Recognition of a YCII-related domain by a helical minibinder

The target is a YCII-related domain-containing protein from Hyphomicrobiales, and the sequence used here may represent one domain of it.

Target sequence: MFYAILAYHVEDAIKALTPQEDTALMADLLKIHQGLYADGSLGPSARLDATQSACTLRDGMIVDGPFAETKEQLLGLYVVDCPTRDDAIAIAREFRRVNPTAVYEIRPIALYLPGAELPGE

Starting minibinder, 63 residues: SRKRNWEGKTRQERILDFHEDNLELLAELEVLKQEAKKAGDPIWKEIEATQDEIRAVLRKYFV

In silico complex, binder last:
Amino acid sequence: MFYAILAYHVEDAIKALTPQEDTALMADLLKIHQGLYADGSLGPSARLDATQSACTLRDGMIVDGPFAETKEQLLGLYVVDCPTRDDAIAIAREFRRVNPTAVYEIRPIALYLPGAELPGE
Amino acid sequence: SRKRNWEGKTRQERILDFHEDNLELLAELEVLKQEAKKAGDPIWKEIEATQDEIRAVLRKYFV
Repeated sequence: MFYAILAYHVEDAIKALTPQEDTALMADLLKIHQGLYADGSLGPSARLDATQSACTLRDGMIVDGPFAETKEQLLGLYVVDCPTRDDAIAIAREFRRVNPTAVYEIRPIALYLPGAELPGE
Repeated sequence: SRKRNWEGKTRQERILDFHEDNLELLAELEVLKQEAKKAGDPIWKEIEATQDEIRAVLRKYFV
């Protein structure tokens, strides 16, 4: 069954990482990604650009910024293929363990349409 | 099939391998940077700039 794991981050906390801390975090995340890939659980994922690059179409108008201004802002998502909601929660706990200021919203995917194949696939 | 393009590696596998290789490269550059600093060789500044570029690329793929 597919689940969305939406990753929300405090961008100032990410910017405050030293190069050594940022590298260590990326190494820890890579281990999780490799484990999920080996288990067949790792579906598509996307990293968004910084929140300041967002714009929102609301009531027919474009306004700068994200849909809502919150402490944590949406910076990416994972699609995971796992048997249960508890499995998806366990995956999100692993992400949070290495990135403890992050917040993860877990939601079952009602309809997954992969779309057209993107260039380079 | 994409599985038969190169030893059965998918695009996802290639991206994971790319990240692993570049994290290893960052570690090798750190050793060289510290050696250059200790020797008073200003090349360490160029090594650090290269590390920063590699981190910026890798960061685009982690959420």

The site on the target has two parts. A helical surface runs from Pro19 and Asp22 past Met26 and Leu30 to Tyr37, and beside it lie strands bearing Ala46, Arg47 and Gly76 to Tyr78. The binder meets the site with two helices and a short C-terminal tail.

All structures and binding effects described here are computed, and none comes from experiment. Each step applies one or two substitutions to the current lead, the best design so far.

Step 1. Arginine goes in place of the binder's Gln12, a first-helix residue that rests against target Tyr37 and Leu42 and hydrogen-bonds to the backbone of Leu42 and Gly43. Predicted affinity is about the same, and the starting design remains the lead. Arg12 keeps the packing but bonds to target Ser45, while binder Arg11 loses its salt bridge to target Glu121. Gains and losses may roughly cancel.

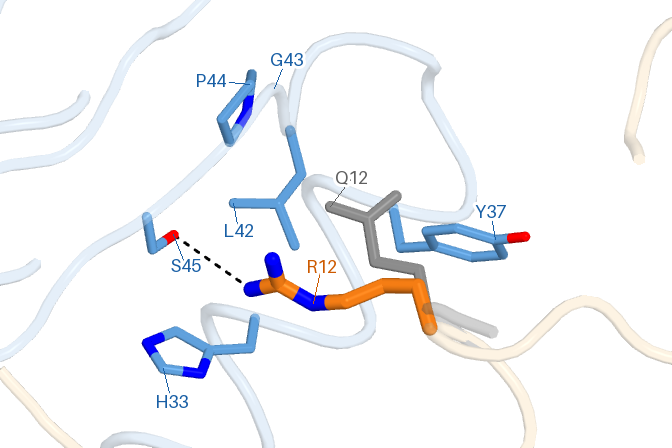
Arginine (orange) in place of Gln12 (gray), with target residues including Tyr37, Leu42, Gly43 and Ser45 in blue. In every panel, a dashed line is a polar contact in that particular model; some don't hold up in repeat predictions, and the text doesn't count them.

Step 2. The binder receives phenylalanine in place of Leu23 and proline in place of Arg59. The leucine, on the first helix, touches target Met26, Ala27 and Leu30; the arginine, on the second, pairs with target Asp22 and makes a backbone hydrogen bond to Arg47. The result is a poorer predicted binder and is set aside. No reliable binding arrangement emerges. The ring may crowd the interface, or proline may disrupt its helix.

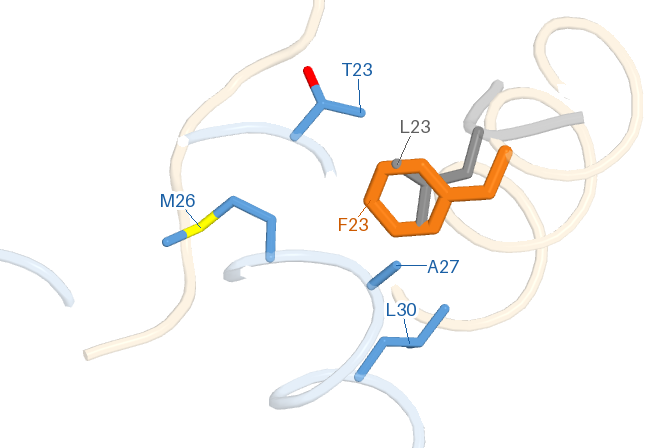
Phenylalanine in place of Leu23, with target Thr23, Met26, Ala27 and Leu30.

Step 3. Serine goes in place of Arg4, a binder loop residue with no lasting target contact. The substitution is predicted to be tolerated, without gain, and is not kept. Serine likewise finds no partner. Binder Glu20 loses its hydrogen bond to target Gln34, which suggests that this bond contributes little.

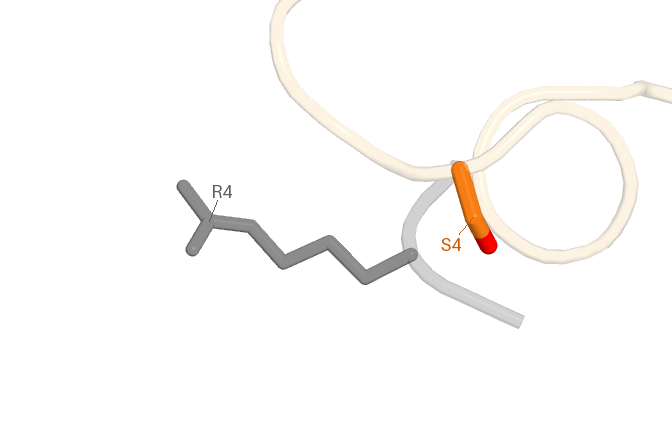
Serine in place of Arg4, with the old binder overlaid on the new pose and no target residue near enough to draw.

Step 4. In the same loop, alanine goes in place of Arg2, which also has no regular partner on the target. Computed binding holds steady, and the lead is unchanged. Ala2 makes no steady contact either, so the position probably lies outside the interface.

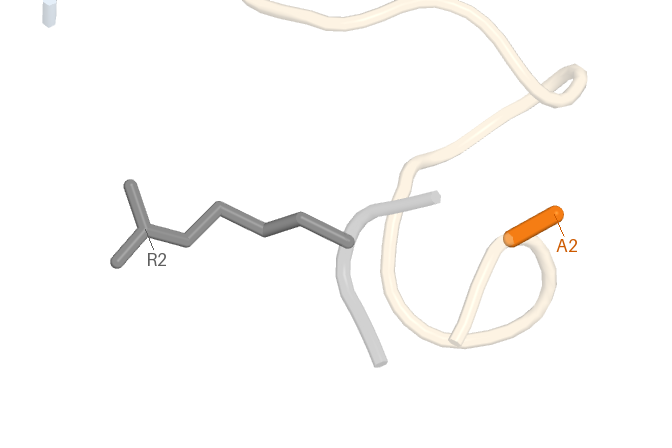
Alanine in place of Arg2, with the old binder overlaid on the new pose and no target residue in range.

Step 5. The first helix takes phenylalanine in place of His19 and leucine in place of Glu20. Both original residues lie against target Leu30, and the glutamate also hydrogen-bonds to target Gln34. Predicted affinity falls, and the pair is dropped. The binder cannot be placed with confidence. Added bulk or the loss of polar surface may be responsible, but the two substitutions cannot be judged separately.

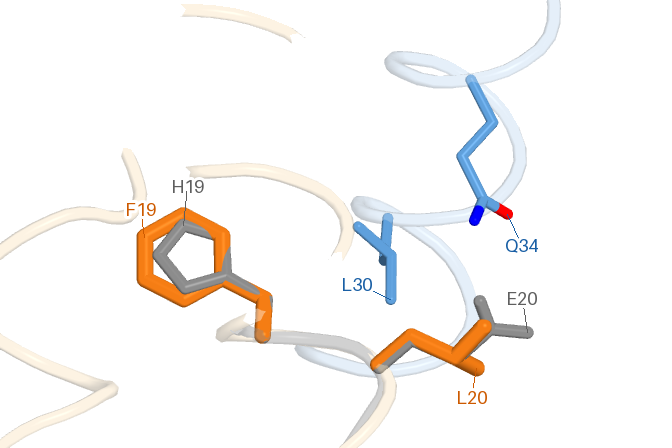
Phenylalanine in place of His19 and leucine in place of Glu20, with target Leu30 and Gln34.

Step 6. Lysine goes in place of binder Leu26, which only grazes target Thr23, and leucine in place of Phe62. That tail phenylalanine nestles among target Met26, Leu29, Leu30 and His33, with a backbone hydrogen bond to Arg47. The predicted effect is negative, and neither is kept. The modelled complex is too uncertain to interpret, though a smaller side chain at 62 or a new charge at 26 could each be costly.

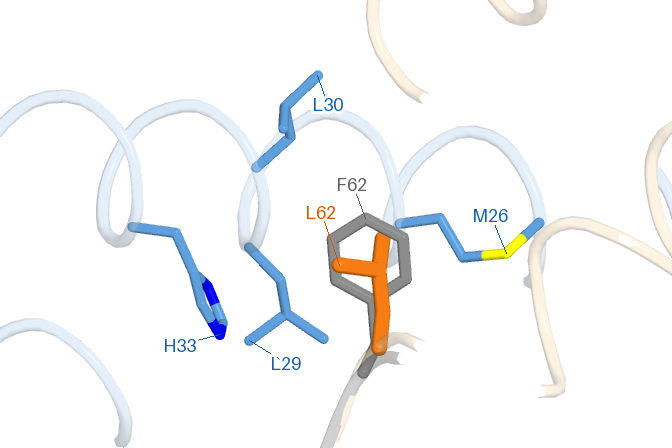
Leucine in place of Phe62, with target Met26, Leu29, Leu30 and His33.

Step 7. Isoleucine goes in place of the binder's His19, which leans on target Leu30. Predicted affinity rises, and this design becomes the current lead. Ile19 touches the same leucine, and its compact aliphatic side chain probably suits that partner better than a polar ring does. Binder Leu16 gains contact with target Gln34, and binder Val63 with target Leu77. The salt bridge from binder Arg11 and the hydrogen bond from Glu20 disappear, so both seem dispensable.

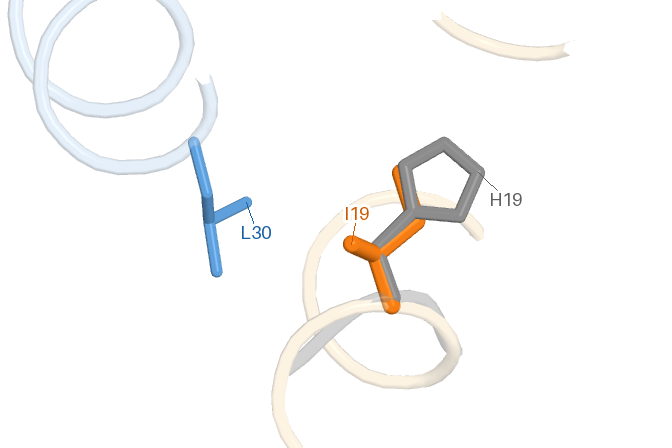
Isoleucine in place of His19, with target Leu30.

Step 8. The new lead receives serine in place of Thr10, which hydrogen-bonds to target Tyr37, and leucine in place of Phe62, whose ring spans target Met26, Leu29, Leu30 and His33. Computed binding goes down, and the pair is discarded. Ser10 only brushes Tyr37, although binder Lys9 and Glu13 pick up contacts there. Leu62 keeps the backbone bond to target Arg47 but no longer reaches Leu30. Incomplete filling of this patch is a plausible cause, though the serine may share the cost.

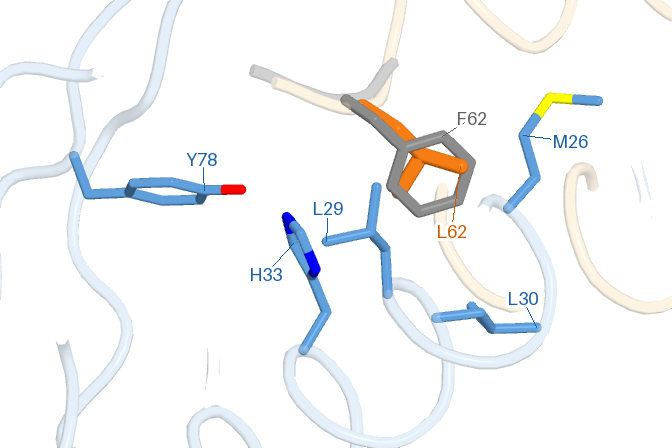
Leucine in place of Phe62, with target Met26, Leu29, Leu30, His33 and Tyr78.

Step 9. Proline goes in place of binder Leu16, which lies against target Leu30, Gln34 and Tyr37. Phenylalanine goes in place of binder Arg55, which touches target Pro19 and Met26 and hydrogen-bonds to Thr23. The combination is predicted to be severely damaging and is rejected. No dependable complex is obtained. Proline lacks the amide hydrogen that a helix needs and is a likely culprit, but the ring at 55 may also contribute.

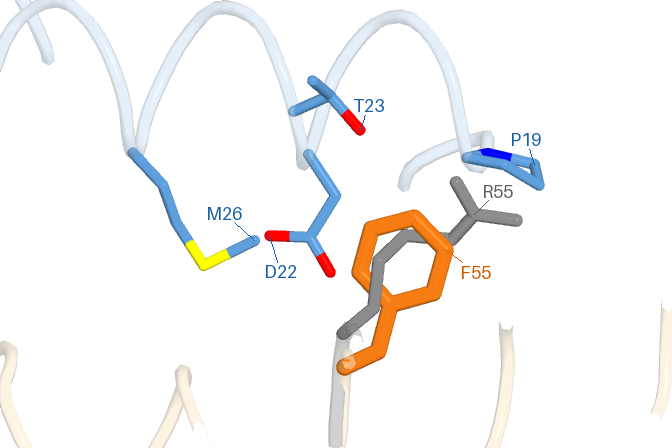
Phenylalanine in place of Arg55, with target Pro19, Asp22, Thr23 and Met26.

Step 10. Tyrosine goes in place of binder Leu23, which sits among target Met26, Ala27 and Leu30. Predicted affinity falls sharply, so leucine stays. The binder's position becomes uncertain, as it does with phenylalanine here in step 2, but this time a single substitution is responsible. The space against the target helix is probably too tight for an aromatic ring.

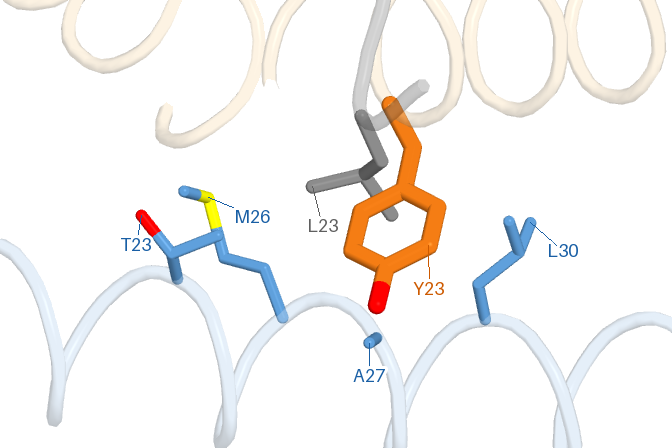
Tyrosine in place of Leu23, with target Thr23, Met26, Ala27 and Leu30.

Step 11. Histidine goes in place of Gln12, which in the current lead rests on target Tyr37. This variant is a poorer predicted binder and is not retained. His12 touches both Tyr37 and Leu42 of the target, but the distant binder Val63 loses its contact with target Leu77 and its backbone bond to Tyr78. Since arginine is tolerated in step 1, a flexible side chain may suit position 12, although the local contacts do not explain the decline.

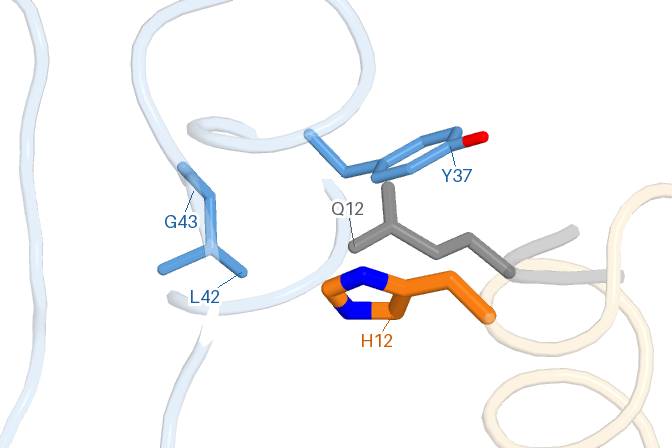
Histidine in place of Gln12, with target Tyr37, Leu42 and Gly43.

Step 12. The binder takes methionine in place of both Arg59 and Val63. The arginine forms a salt bridge with target Asp22, while the valine lies on target Arg47, Gly76, Leu77 and Tyr78. The predicted effect is negative, and the lead stands. Met59 touches target Asp22 and Met26 without charge pairing, and Met63 spreads farther across the target, adding Ala7, Ala46 and Leu75. The wider contact may not repay the lost salt bridge or the cost of ordering a flexible side chain.

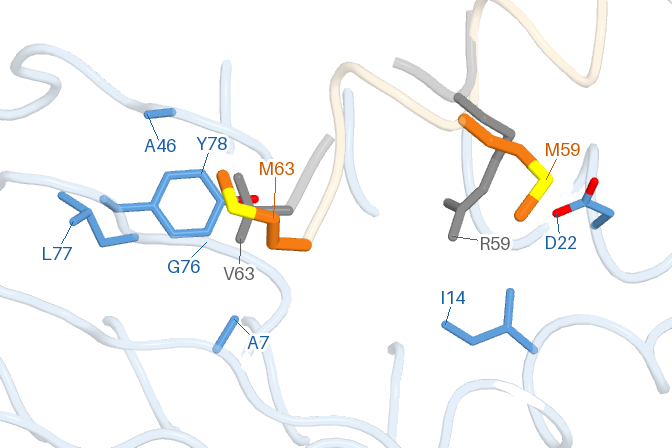
Methionine in place of Arg59 and Val63, with target residues including Ala7, Asp22, Ala46 and Tyr78.

Step 13. The second helix receives leucine in place of Arg55 and glutamine in place of Arg59, whose polar partners on the target include Thr23 and Asp22, respectively. Computed binding goes down, and both arginines stay. Leu55 touches target Pro19, Thr23 and Met26 without a hydrogen bond, and Gln59 offers Asp22 a neutral hydrogen bond instead of a salt bridge. Removing positive charge near this aspartate may explain the loss.

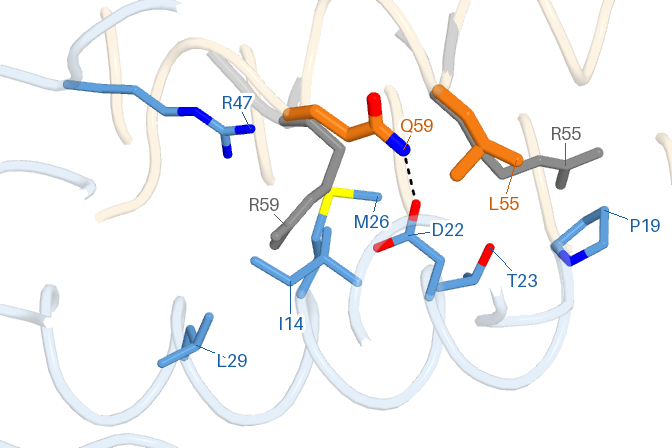
Leucine in place of Arg55 and glutamine in place of Arg59, with target residues including Pro19, Asp22, Thr23 and Met26.

Step 14. Leucine goes in place of binder Arg59, the partner of target Asp22, and aspartate in place of binder Phe62, which covers target Met26, Leu29, Leu30 and His33. This is a far poorer predicted binder, and it is discarded. Its docking is too doubtful to yield contacts. A carboxylate is probably ill suited to the largely nonpolar patch, and losing the salt bridge may compound the damage.

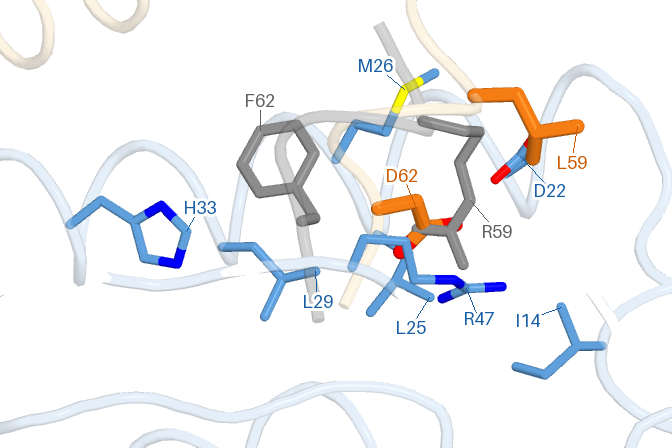
Leucine in place of Arg59 and aspartate in place of Phe62, with target residues including Asp22, Met26, Leu29 and His33.

Step 15. At the end of the second helix, histidine goes in place of Tyr61, which has only glancing contact with target His33. Predicted affinity is essentially unchanged, and the lead keeps tyrosine. His61 is just as peripheral, while binder Glu13 gains a hydrogen bond to target Tyr37. Either ring appears adequate at this edge of the interface.

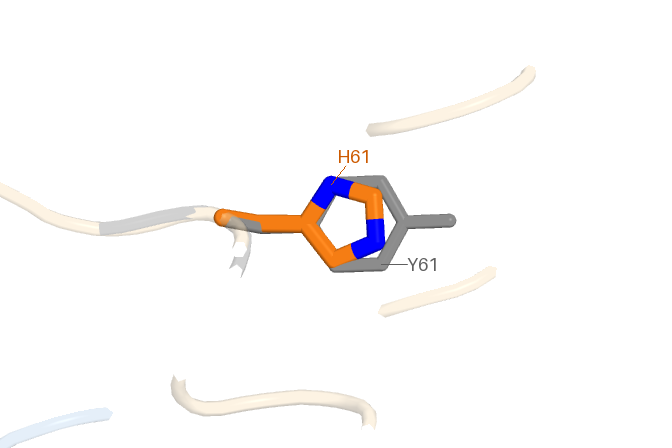
Histidine in place of Tyr61, with no target residue close enough to show.

Step 16. Valine goes in place of binder Arg55, which stretches over target Pro19 and Met26 and bonds to Thr23. The substitution is predicted to be damaging and is dropped. Val55 touches target Asp22 and Met26 but loses Pro19 and Thr23, and binder Leu16 parts from target Gln34. Together with the leucine of step 13, this suggests that nonpolar packing alone cannot replace arginine's reach and charged tip.

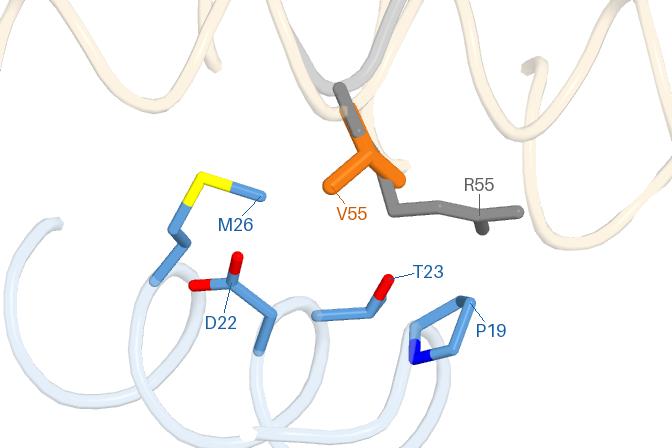
Valine in place of Arg55, with target Pro19, Asp22, Thr23 and Met26.

Step 17. Serine goes in place of binder Tyr61, the residue that skims target His33. Computed binding goes down, leaving the lead as it is. Ser61 has no lasting target contact. Binder Val63 loses its backbone bond to target Tyr78, although binder Gln12 gains a bond to the backbone of target Leu42. Because histidine is tolerated, a ring at 61 may support the helix end and tail in a way that serine cannot.

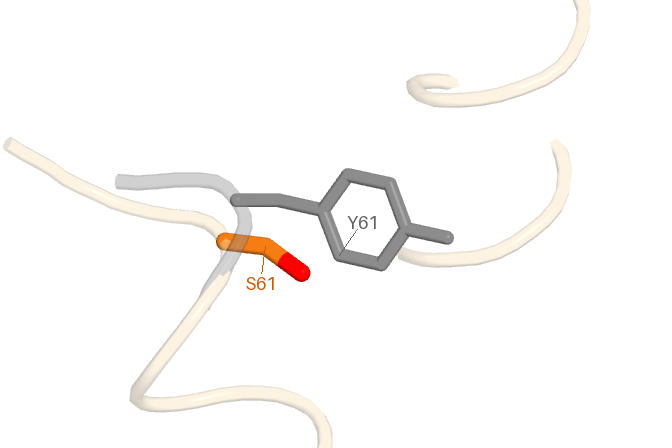
Serine in place of Tyr61, with no target residue near enough to draw.

Step 18. Glutamine goes in place of the binder's last residue, Val63, which lies on target Arg47, Gly76, Leu77 and Tyr78. Predicted affinity falls, and the substitution is not kept. Gln63 reaches target Ala46 and hydrogen-bonds to Tyr78 but leaves Leu77, while binder Arg59 loses its backbone bond to target Arg47. A longer, polar side chain probably fits these strands less snugly.

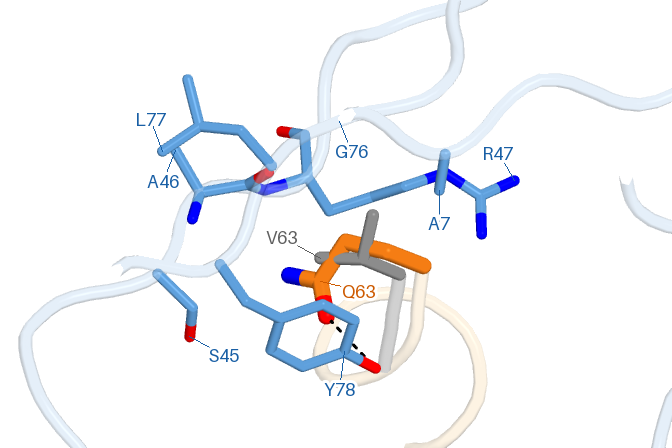
Glutamine in place of Val63, with target residues including Ala46, Arg47, Leu77 and Tyr78.

Step 19. Aspartate goes in place of binder Lys60, which just reaches target Arg47, and proline in place of binder Val63, which touches that arginine and target Gly76 to Tyr78. Computed binding goes up, and both substitutions enter the lead. Pro63 lies against target Ala46, Gly76, Leu77 and Tyr78, and its backbone bonds to target His9. Binder Gln12 gains a bond to the backbone of target Leu42, while binder Arg59 loses its backbone bond to target Arg47. Proline may stiffen the tail in a suitable shape, and Asp60, though still marginal, may be attracted to Arg47. Neither substitution is tested alone.

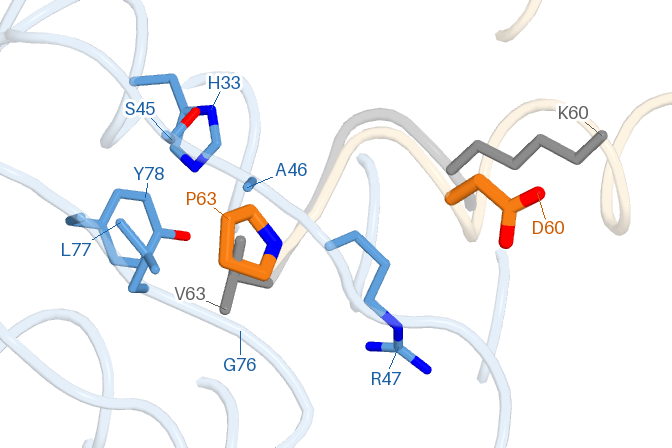
Aspartate in place of Lys60 and proline in place of Val63, with target residues including Ala46, Arg47, Gly76, Leu77 and Tyr78.

The best design overall is that of step 19, which carries Ile19, Asp60 and Pro63. It is a far better predicted binder than the starting design, and its interface is modelled with confidence.

Final sequence: SRKRNWEGKTRQERILDFIEDNLELLAELEVLKQEAKKAGDPIWKEIEATQDEIRAVLRDYFP

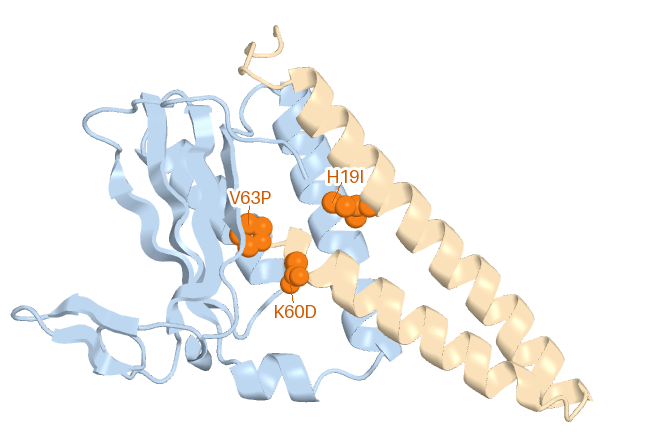
The whole final complex, with the target pale blue, the binder pale orange and side chains that differ from the start as orange spheres.

The predictions favor a binder that covers target Met26 and Leu30 with closely fitted nonpolar side chains: isoleucine at 19, leucine at 23 and phenylalanine at 62, although the last is varied only in paired substitutions. Binder Leu16 and the untested Leu58 extend this surface. Near target Tyr37, binder Gln12 and Glu13 supply hydrogen bonds, and position 12 seems to prefer a flexible polar residue.

At the other end of the target helix, the models favor a long, positively charged side chain at binder position 55. Arginine also appears the safer choice at 59, though it is never varied alone and is not among the final design's steady contacts. Against the target's strands, a compact nonpolar residue at 63 fares best, especially proline accompanied by Asp60, and a ring at 61 may help indirectly.

The predictions argue against an aromatic ring at 23, short side chains at 55 and 61, and glutamine at 63. Less directly, they disfavor proline within either helix and a charge at 62. Additional contacts do not by themselves raise predicted affinity; this target appears to want side chains of the appropriate size and polarity on intact helices.